A lone lysine sits in a loop at the binding site of the target, a PqqD family protein from Thermoprotei, among acidic residues and beside a hydrophobic patch formed largely by helices. The binder is an antibody Fv. All structures and outcomes described here are model predictions, not experimental results.

Target: MISHDMKPLRQGEHVGMEGENYIVALSEEEAYALNPAAYYIWTLCDGVRTVNDIISKVASDLKLEVSEVESPVETIIEALFQAKLVTMGETGEEQRNIETESPDVESEEES

Starting design: VH: QVQLVQSGAEVKKPGSSVKVSCKASGGSFSSYSYHWVRQAPGQGLEWIGRIVLLFGITNYNQKFKGRATITADKSTSTAYMELSSLRSEDTAVYYCARVAEFSPGLLGYWGQGTLVTVSS VL: QIQLTQSPSSLSASVGDRVTITCSASSSIKFLYWYQQKPGKAPKAWIYYASNLASGVPSRFSGSGSGTDYTLTISSLQPEDFATYYCQQSRSSYFTFGGGTKVEIK

Structure prediction before any mutation:
Amino acid sequence: MISHDMKPLRQGEHVGMEGENYIVALSEEEAYALNPAAYYIWTLCDGVRTVNDIISKVASDLKLEVSEVESPVETIIEALFQAKLVTMGETGEEQRNIETESPDVESEEES
Amino acid sequence: QVQLVQSGAEVKKPGSSVKVSCKASGGSFSSYSYHWVRQAPGQGLEWIGRIVLLFGITNYNQKFKGRATITADKSTSTAYMELSSLRSEDTAVYYCARVAEFSPGLLGYWGQGTLVTVSS
Amino acid sequence: QIQLTQSPSSLSASVGDRVTITCSASSSIKFLYWYQQKPGKAPKAWIYYASNLASGVPSRFSGSGSGTDYTLTISSLQPEDFATYYCQQSRSSYFTFGGGTKVEIK
């Protein structure tokens, strides 16, 4: 279903926390609680990174093999898409809504 | 202030198992990886394995694969390491450690250690 | 899996001496870390990414190296630097420690 060439773009804004969950609001009336893994992936969905780029960054950030994270990352992105927390547009207005740089995170790459 | 508080010392017989706990506080529990490292008396540090809580992924030193099991309980913010089929050479201080916030290869925070003595 | 060989295994030096310890990897690595451990205590993070000092580490400590060869240097040894120093790497989801270098003050 999800192509690794797609460029997911996050929707909504982080507005608070409940326990360890991040509350992301799509509107004043619609908000979702994202667990830490889902929130982490959601922040990487900037409309510029492909799904493959997201997988590679997750592997680098956590010191995991790409093969260990590919399936979990795909599953999370699919769930975010179904909840309308990301769009899969490679063109159009969704790419115009990228308002901030992703947080800089010092990462460790391995060959 | 990040703290890792481990369970107390244990004396075990050969062939039995031990489960050491590591309670974390002072930060998000699920956002970080937790490692287990042991040190036999007078010896160096030996990596046992880790759990990456974001995805529930574990990795083990091949030496311990099949004997070590690393788990976590999010509701109590506690990581565990169980070592089975104990032998006298498993006598060591067992440490838990959490990675640093922005350096996932650095073991930034360490528990106080748990002495496990295996004697017949 | 990557093996780390530290040299020397122990040394004795006087206060004020320049001390250098080495860590050699069996194959090239990108990130090397150092830890200080005092007797009866847990290790402390000391140097990360080969050359960056962890918070609270005195500026007399430095680290360098790349590829397979790394060093930790103490420019002017102090009495509180008596400890064992370990290098560590984390390649391919697998963490390895060196055998340690015990630094004793004369």
């Amino acid at each position: 279903m999800i192509s690794h060439d797609m460029k997911p773009l996050r929707q909504g804004e982080h507005v608070g926390m409940e326990g360890e969950n991040y509350i992301v609001a799509l509107s004043e009336e619609e908000a979702y609680a994202l667990n830490p893994a889902a929130y982490y992936i959601w922040t990487l969905c900037d409309g510029v990174r492909t799904v493959n780029d997201i997988i590679s960054k997750v592997a680098s950030d956590l010191k995991l093999e790409v093969s260990e994270v590919e399936s979990p990352v795909e599953t999370i992105i699919e769930a975010l898409f179904q909840a309308k927390l990301v769009t899969m547009g490679e063109t159009g207005e969704e790419q115009r809504n990228i308002e901030t740089e992703s947080p800089d995170v010092e990462s460790e790459e391995e060959s | 202030q990040v703290q890792l508080v481990q369970s107390g010392a244990e004396v075990k017989k050969p062939g039995s198992s031990v489960k050491v706990s590591c309670k974390a506080s002072g930060g998000s529990f699920s956002s970080y990886s937790y490692h287990w490292v042991r040190q036999a008396p007078g010896q160096g540090l030996e990596w046992i394995g880790r759990i990456v809580l974001l995805f529930g992924i574990t990795n083990y030193n091949q030496k311990f694969k099949g004997r070590a099991t690393i788990t976590a309980d999010k509701s109590t913010s506690t990581a565990y390491m169980e070592l089975s089929s104990l032998r006298s050479e498993d006598t060591a201080v067992y440490y838990c450690a959490r990675v640093a916030e922005f350096s996932p290869g650095l073991l930034g925070y360490w528990g106080q250690g748990t002495l496990v003595t295996v004697s017949s | 899996q990557i093996q780390l060989t530290q040299s020397p295994s122990s040394l004795s030096a006087s206060v004020g001496d320049r001390v250098t310890i080495t860590c050699s990897a069996s194959s090239s690595i990108k990130f090397l870390y150092w830890y200080q451990q005092k007797p009866g205590k847990a290790p402390k993070a000391w140097i990360y990414y080969a050359s960056n000092l962890a918070s609270g580490v005195p500026s007399r400590f430095s680290g360098s190296g790349s590829g397979t060869d790394y060093t930790l240097t103490i420019s002017s040894l102090q009495p509180e630097d008596f400890a064992t120093y370990y290098c560590q790497q984390s390649r391919s989801s697998y963490f390895t420690f060196g055998g340690g270098t015990k630094v004793e003050i004369k």

Numbering is sequential along each chain. Binder residues are marked heavy or light; the others belong to the target. At the start, heavy R50 and light S93 hydrogen-bond to the backbone of the lysine, K63. Heavy V52, L54, F55 and I57, all in CDR-H2, cover the patch around A37, L62 and L64, while polar contacts reach E20, E65 and E68. Each mutant is made from, and compared with, the best design so far, called the incumbent.

## Mutant 1

Predicted affinity after light S90Y is reduced. This CDR-L3 serine only grazes K63, and the tyrosine mutant cannot be placed reliably, perhaps because the ring is too bulky. The starting design stays.

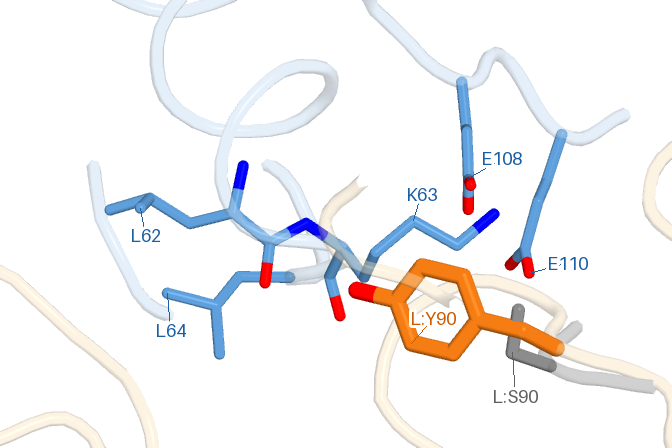
Light S90Y overlaid on the earlier pose near L62, K63 and L64, with the old side chain gray, the new one orange and target residues blue. Each close-up shows one of several predicted models, with close polar atoms joined by dashes; some don't hold up in repeat predictions, and the text doesn't count them.

## Mutant 2

One would expect heavy L106K to bind more weakly than the incumbent. The CDR-H3 leucine has no lasting target contact and the mutant's pose is uncertain, so contacts do not explain the loss. Leucine is retained.

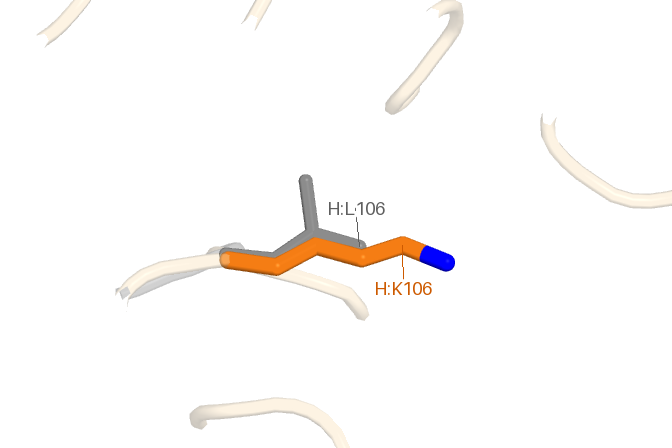
Heavy L106K overlaid on the earlier pose, with no target residue near enough to draw.

## Mutant 3

Light S90D greatly improves modelled target engagement. Where serine grazed K63, aspartate packs against it and forms a salt bridge. That charge pairing apparently outweighs the loss of the hydrogen bond from light S92 to E65. This mutant becomes the incumbent.

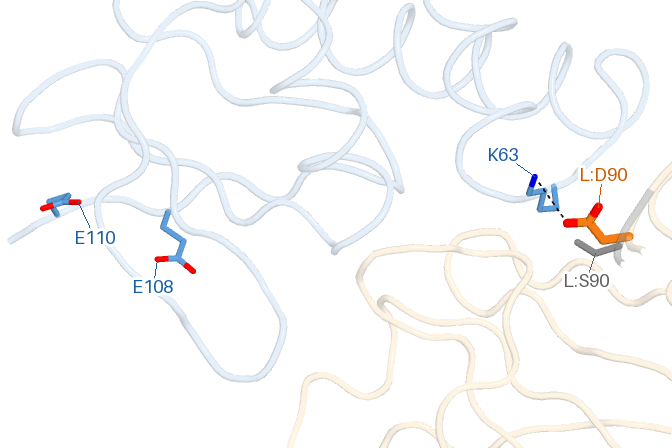
Light S90D with K63, E108 and E110.

## Mutant 4

After heavy V52L + heavy P104R + light F31W, predicted affinity falls sharply. In the incumbent, heavy V52 rests on L62 and L64, heavy P104 lies against D61 and K63, and light F31 brushes K63. Every replacement is larger, so crowding is plausible, but no dependable pose shows it. None is kept.

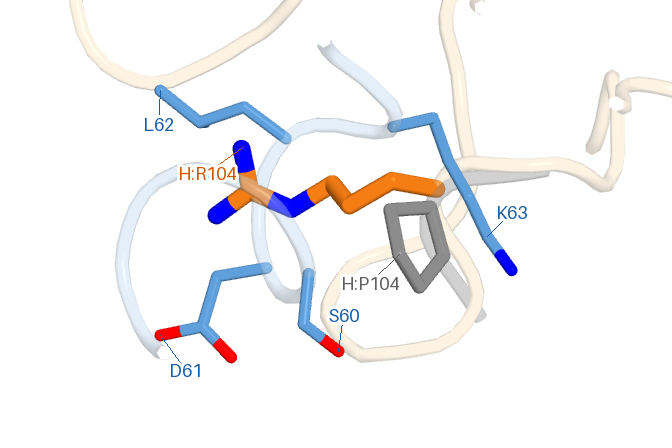
Heavy P104R overlaid on the earlier pose beside S60, D61, L62 and K63.

## Mutant 5

Heavy F55V + heavy P104Q is expected to bind far more weakly than the incumbent. The phenylalanine spans A37, I41, V58, L62 and P72, whereas valine reaches only L62. The glutamine keeps proline's contact with D61 but exchanges K63 for L62. Lost hydrophobic packing is the likelier cause, although neither mutation is isolated. Both are dropped.

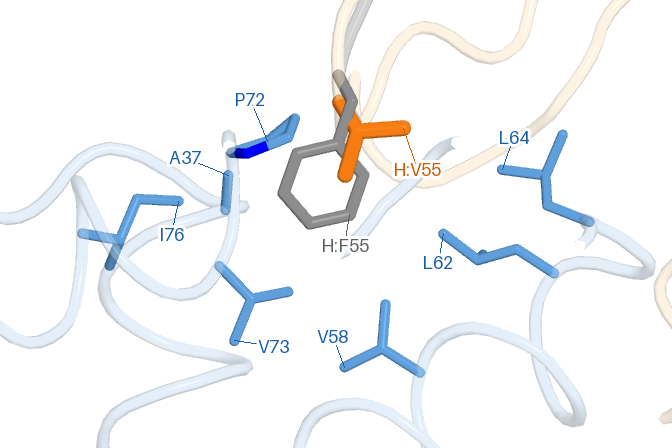
Heavy F55V among A37, V58, L62, P72 and I76.

## Mutant 6

The computed effect of heavy S30W + heavy F55W + light D90E is much poorer engagement, and the incumbent stands. The original residues supply a hydrogen bond to E20, hydrophobic packing and the K63 salt bridge, respectively. The mutant has no trustworthy pose, and the loss cannot be assigned to any one enlargement.

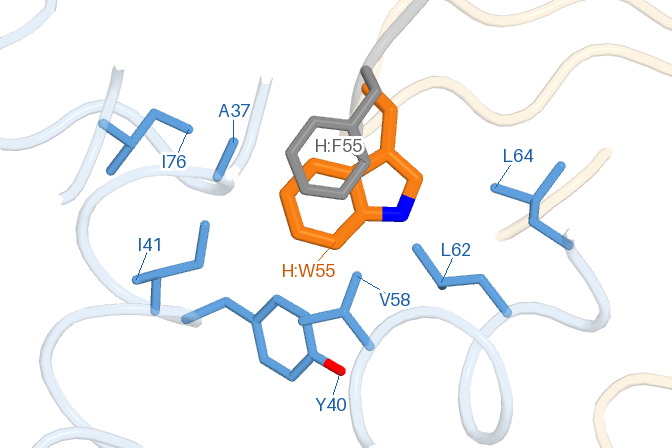
Heavy F55W overlaid on the earlier pose among A37, Y40, I41, V58 and L62.

## Mutant 7

Predicted affinity after heavy S28K + light S92D is greatly reduced. The lysine gains a hydrogen bond to Y22 where serine had no stable contact, but the aspartate puts negative charge beside E65, which light S92 only skimmed, and the pose shifts. Repulsion may contribute, though the lysine could also be responsible. Both serines stay.

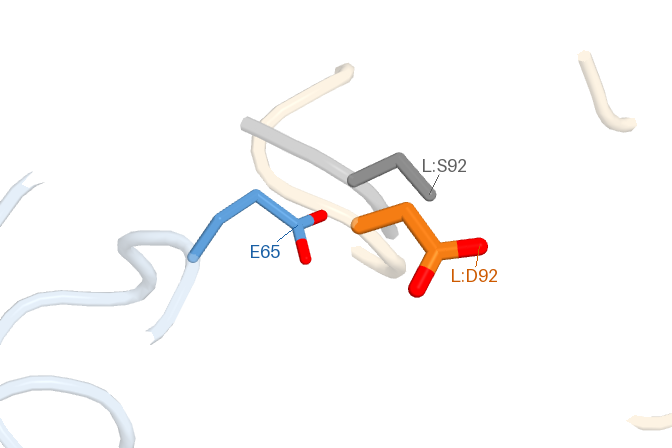
Light S92D beside E65.

## Mutant 8

One would expect heavy S31T + light F31D to bind more tightly than the incumbent. In CDR-L1, a glancing phenylalanine contact with K63 becomes a salt bridge, while neither serine nor threonine at heavy 31 holds a target contact. The aspartate is thus the probable contributor, though it is not tested alone. Both mutations carry forward.

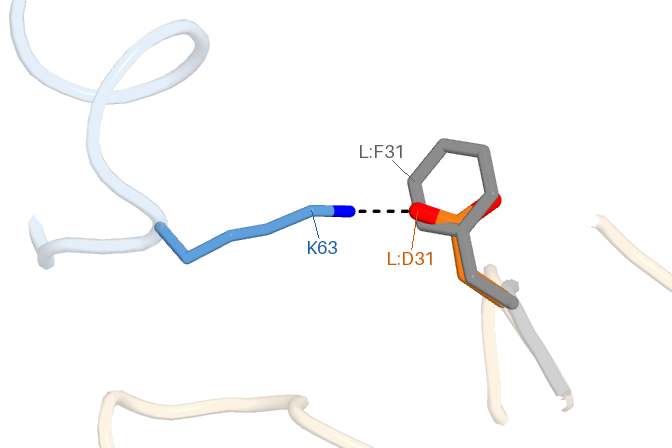
Light F31D beside K63.

## Mutant 9

Heavy F29R + light Y33E reduces modelled engagement and is set aside. Light Y33 hydrogen-bonds to K63 and heavy F29 grazes E20, but neither replacement keeps a contact, and heavy S30 loses its hydrogen bond to E20. An acidic side chain near K63 seems to need suitable geometry as well as charge.

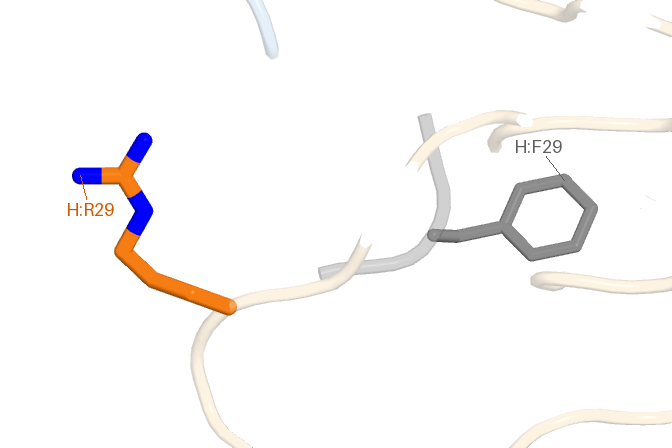
Heavy F29R, with the old binder overlaid on the new pose and no target residue near enough to draw.

## Mutant 10

After heavy L54H + light D31E + light F95E, predicted affinity drops steeply. Histidine retains leucine's contacts with A37, Y40 and L62 but loses P36. Light E31 preserves the K63 salt bridge, light 95 has no steady contact in either form, and light S93 loses its hydrogen bond to the E65 backbone. A polar ring may suit the hydrophobic patch poorly, but the causes are not separated. The incumbent remains.

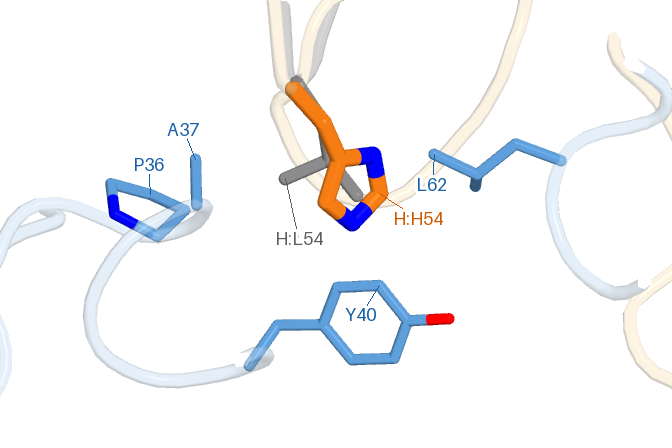
Heavy L54H with P36, A37, Y40 and L62.

## Mutant 11

Heavy S103T is expected to bind about as tightly as the incumbent. Neither side chain at this CDR-H3 position touches the target consistently, and the mutant is not adopted.

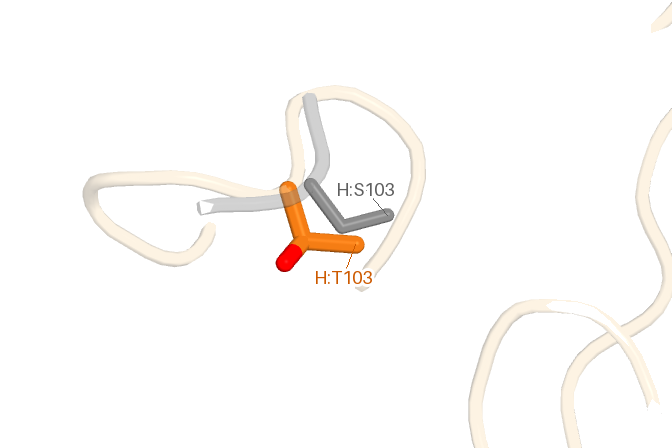
Heavy S103T, with no target residue near enough to draw.

## Mutant 12

With heavy V52Y + heavy L54Y + light F95S, computed engagement is far poorer, and the incumbent holds. Light F95 has no persistent contact, but heavy V52 and L54 together cover P36, A37, Y40, L62 and L64. Tyrosines may be too large there, although no reliable pose is available to check.

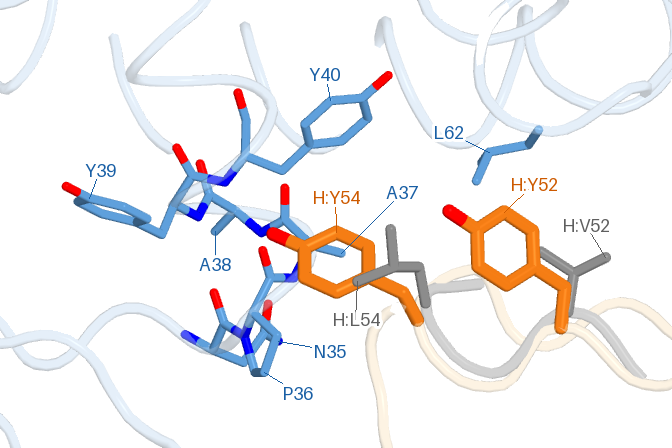
Heavy V52Y + heavy L54Y overlaid on the earlier pose near P36, A37, Y40 and L62.

## Mutant 13

Predicted affinity after heavy T31S + heavy V52L + light D90S is much lower. Heavy T31 has no regular contact to lose, but the other mutations enlarge the valine against L62 and L64 and remove an aspartate paired with K63. The pose is uncertain; mutant 3 suggests that losing the aspartate explains at least part of the decline. None carries forward.

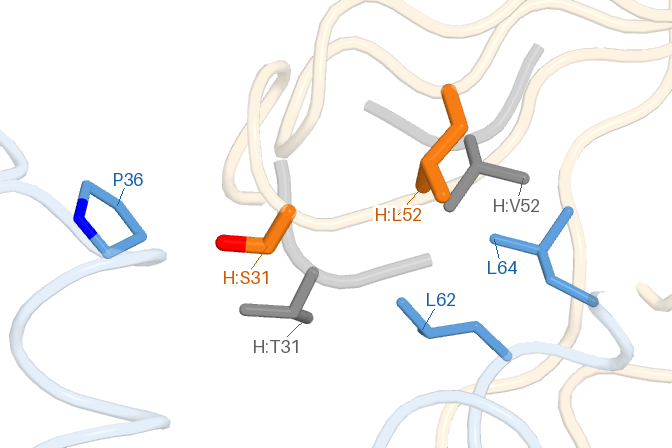
Heavy V52L + heavy T31S with P36, L62 and L64.

## Mutant 14

One would expect heavy G56D + heavy S103T + heavy P104S to bind more tightly, and it becomes the incumbent. Heavy 56 remains without steady contact. The previously unengaged heavy 103 now packs against D61, while heavy S104 only brushes D61 and K63, where proline packed. Elsewhere, heavy F102 settles on Y40, and hydrogen bonds form from heavy S28 to E20 and from light S92 to E65. Since heavy S103T alone is neutral, removing the proline may let CDR-H3 rearrange, though heavy G56D could also matter.

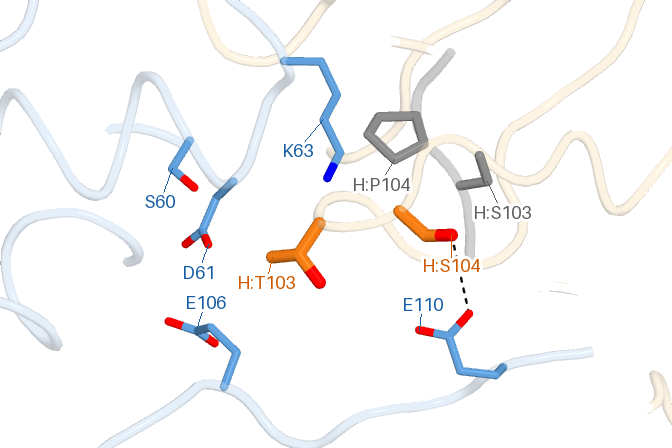
Heavy P104S + heavy S103T with S60, D61 and K63.

## Mutant 15

Heavy A100H + heavy S104E + light S92E leaves modelled engagement comparable to the incumbent's. Heavy 100 stays unengaged, heavy E104 turns a faint contact into packing along D61, L62 and K63, and light E92 lies against E65 in place of serine's hydrogen bond. Heavy T31 gains packing with P36, and light Y33 a hydrogen bond to K63. However, heavy F102 leaves Y40, heavy T103 leaves D61, and light S93 loses its backbone bond to K63. Gains and losses appear to cancel, and the incumbent stays.

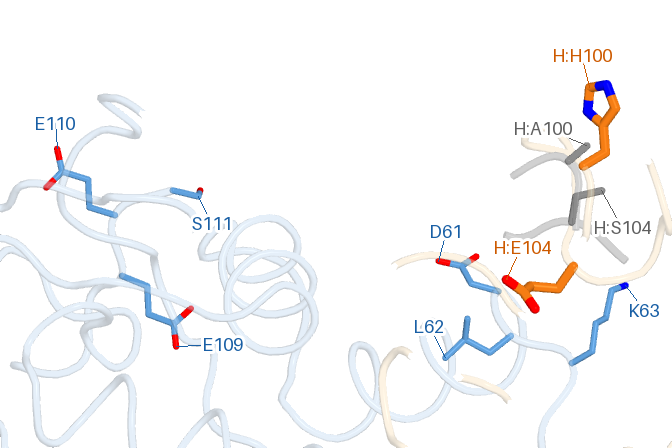
Heavy S104E + heavy A100H with D61, L62 and K63.

## What the predictions favor

The best design overall is mutant 14, predicted to bind far better than the start. It carries heavy S31T + G56D + S103T + P104S and light F31D + S90D.

Final design: VH: QVQLVQSGAEVKKPGSSVKVSCKASGGSFSTYSYHWVRQAPGQGLEWIGRIVLLFDITNYNQKFKGRATITADKSTSTAYMELSSLRSEDTAVYYCARVAEFTSGLLGYWGQGTLVTVSS VL: QIQLTQSPSSLSASVGDRVTITCSASSSIKDLYWYQQKPGKAPKAWIYYASNLASGVPSRFSGSGSGTDYTLTISSLQPEDFATYYCQQDRSSYFTFGGGTKVEIK

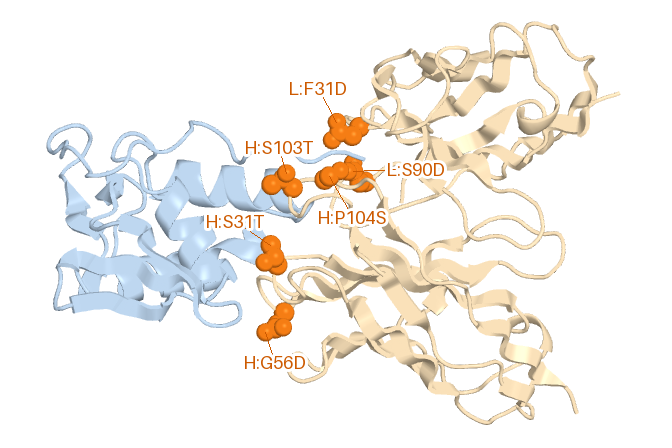
The final complex, with the target pale blue, the binder pale orange and side chains that differ from the start as orange spheres.

The predictions favor short acidic side chains around K63: aspartate at light 90, the only gain traced to a single mutation, and probably at light 31. Light F95 packs against the same lysine, while heavy R50 and light S93 hold its backbone. On the hydrophobic patch they favor valine at heavy 52, leucine at heavy 54 and phenylalanine at heavy 55, accompanied by heavy I57 on L64.

At the rim, small neutral polar residues hydrogen-bond to the glutamates: heavy S28 and S30 to E20, light S92 to E65, and heavy N59 and light S93 to E68. In CDR-H3, heavy F102 and T103 cover Y40 and D61.

The changes to avoid are tyrosine at light 90, lysine at heavy 106 and, on evidence from combined mutations only, altered size or polarity at heavy 52, 54 and 55. Added negative charge is not favored everywhere, since mutants with acids at light 33, 92 or 95 bring no predicted gain. It appears most useful where the carboxylate can pair directly with K63.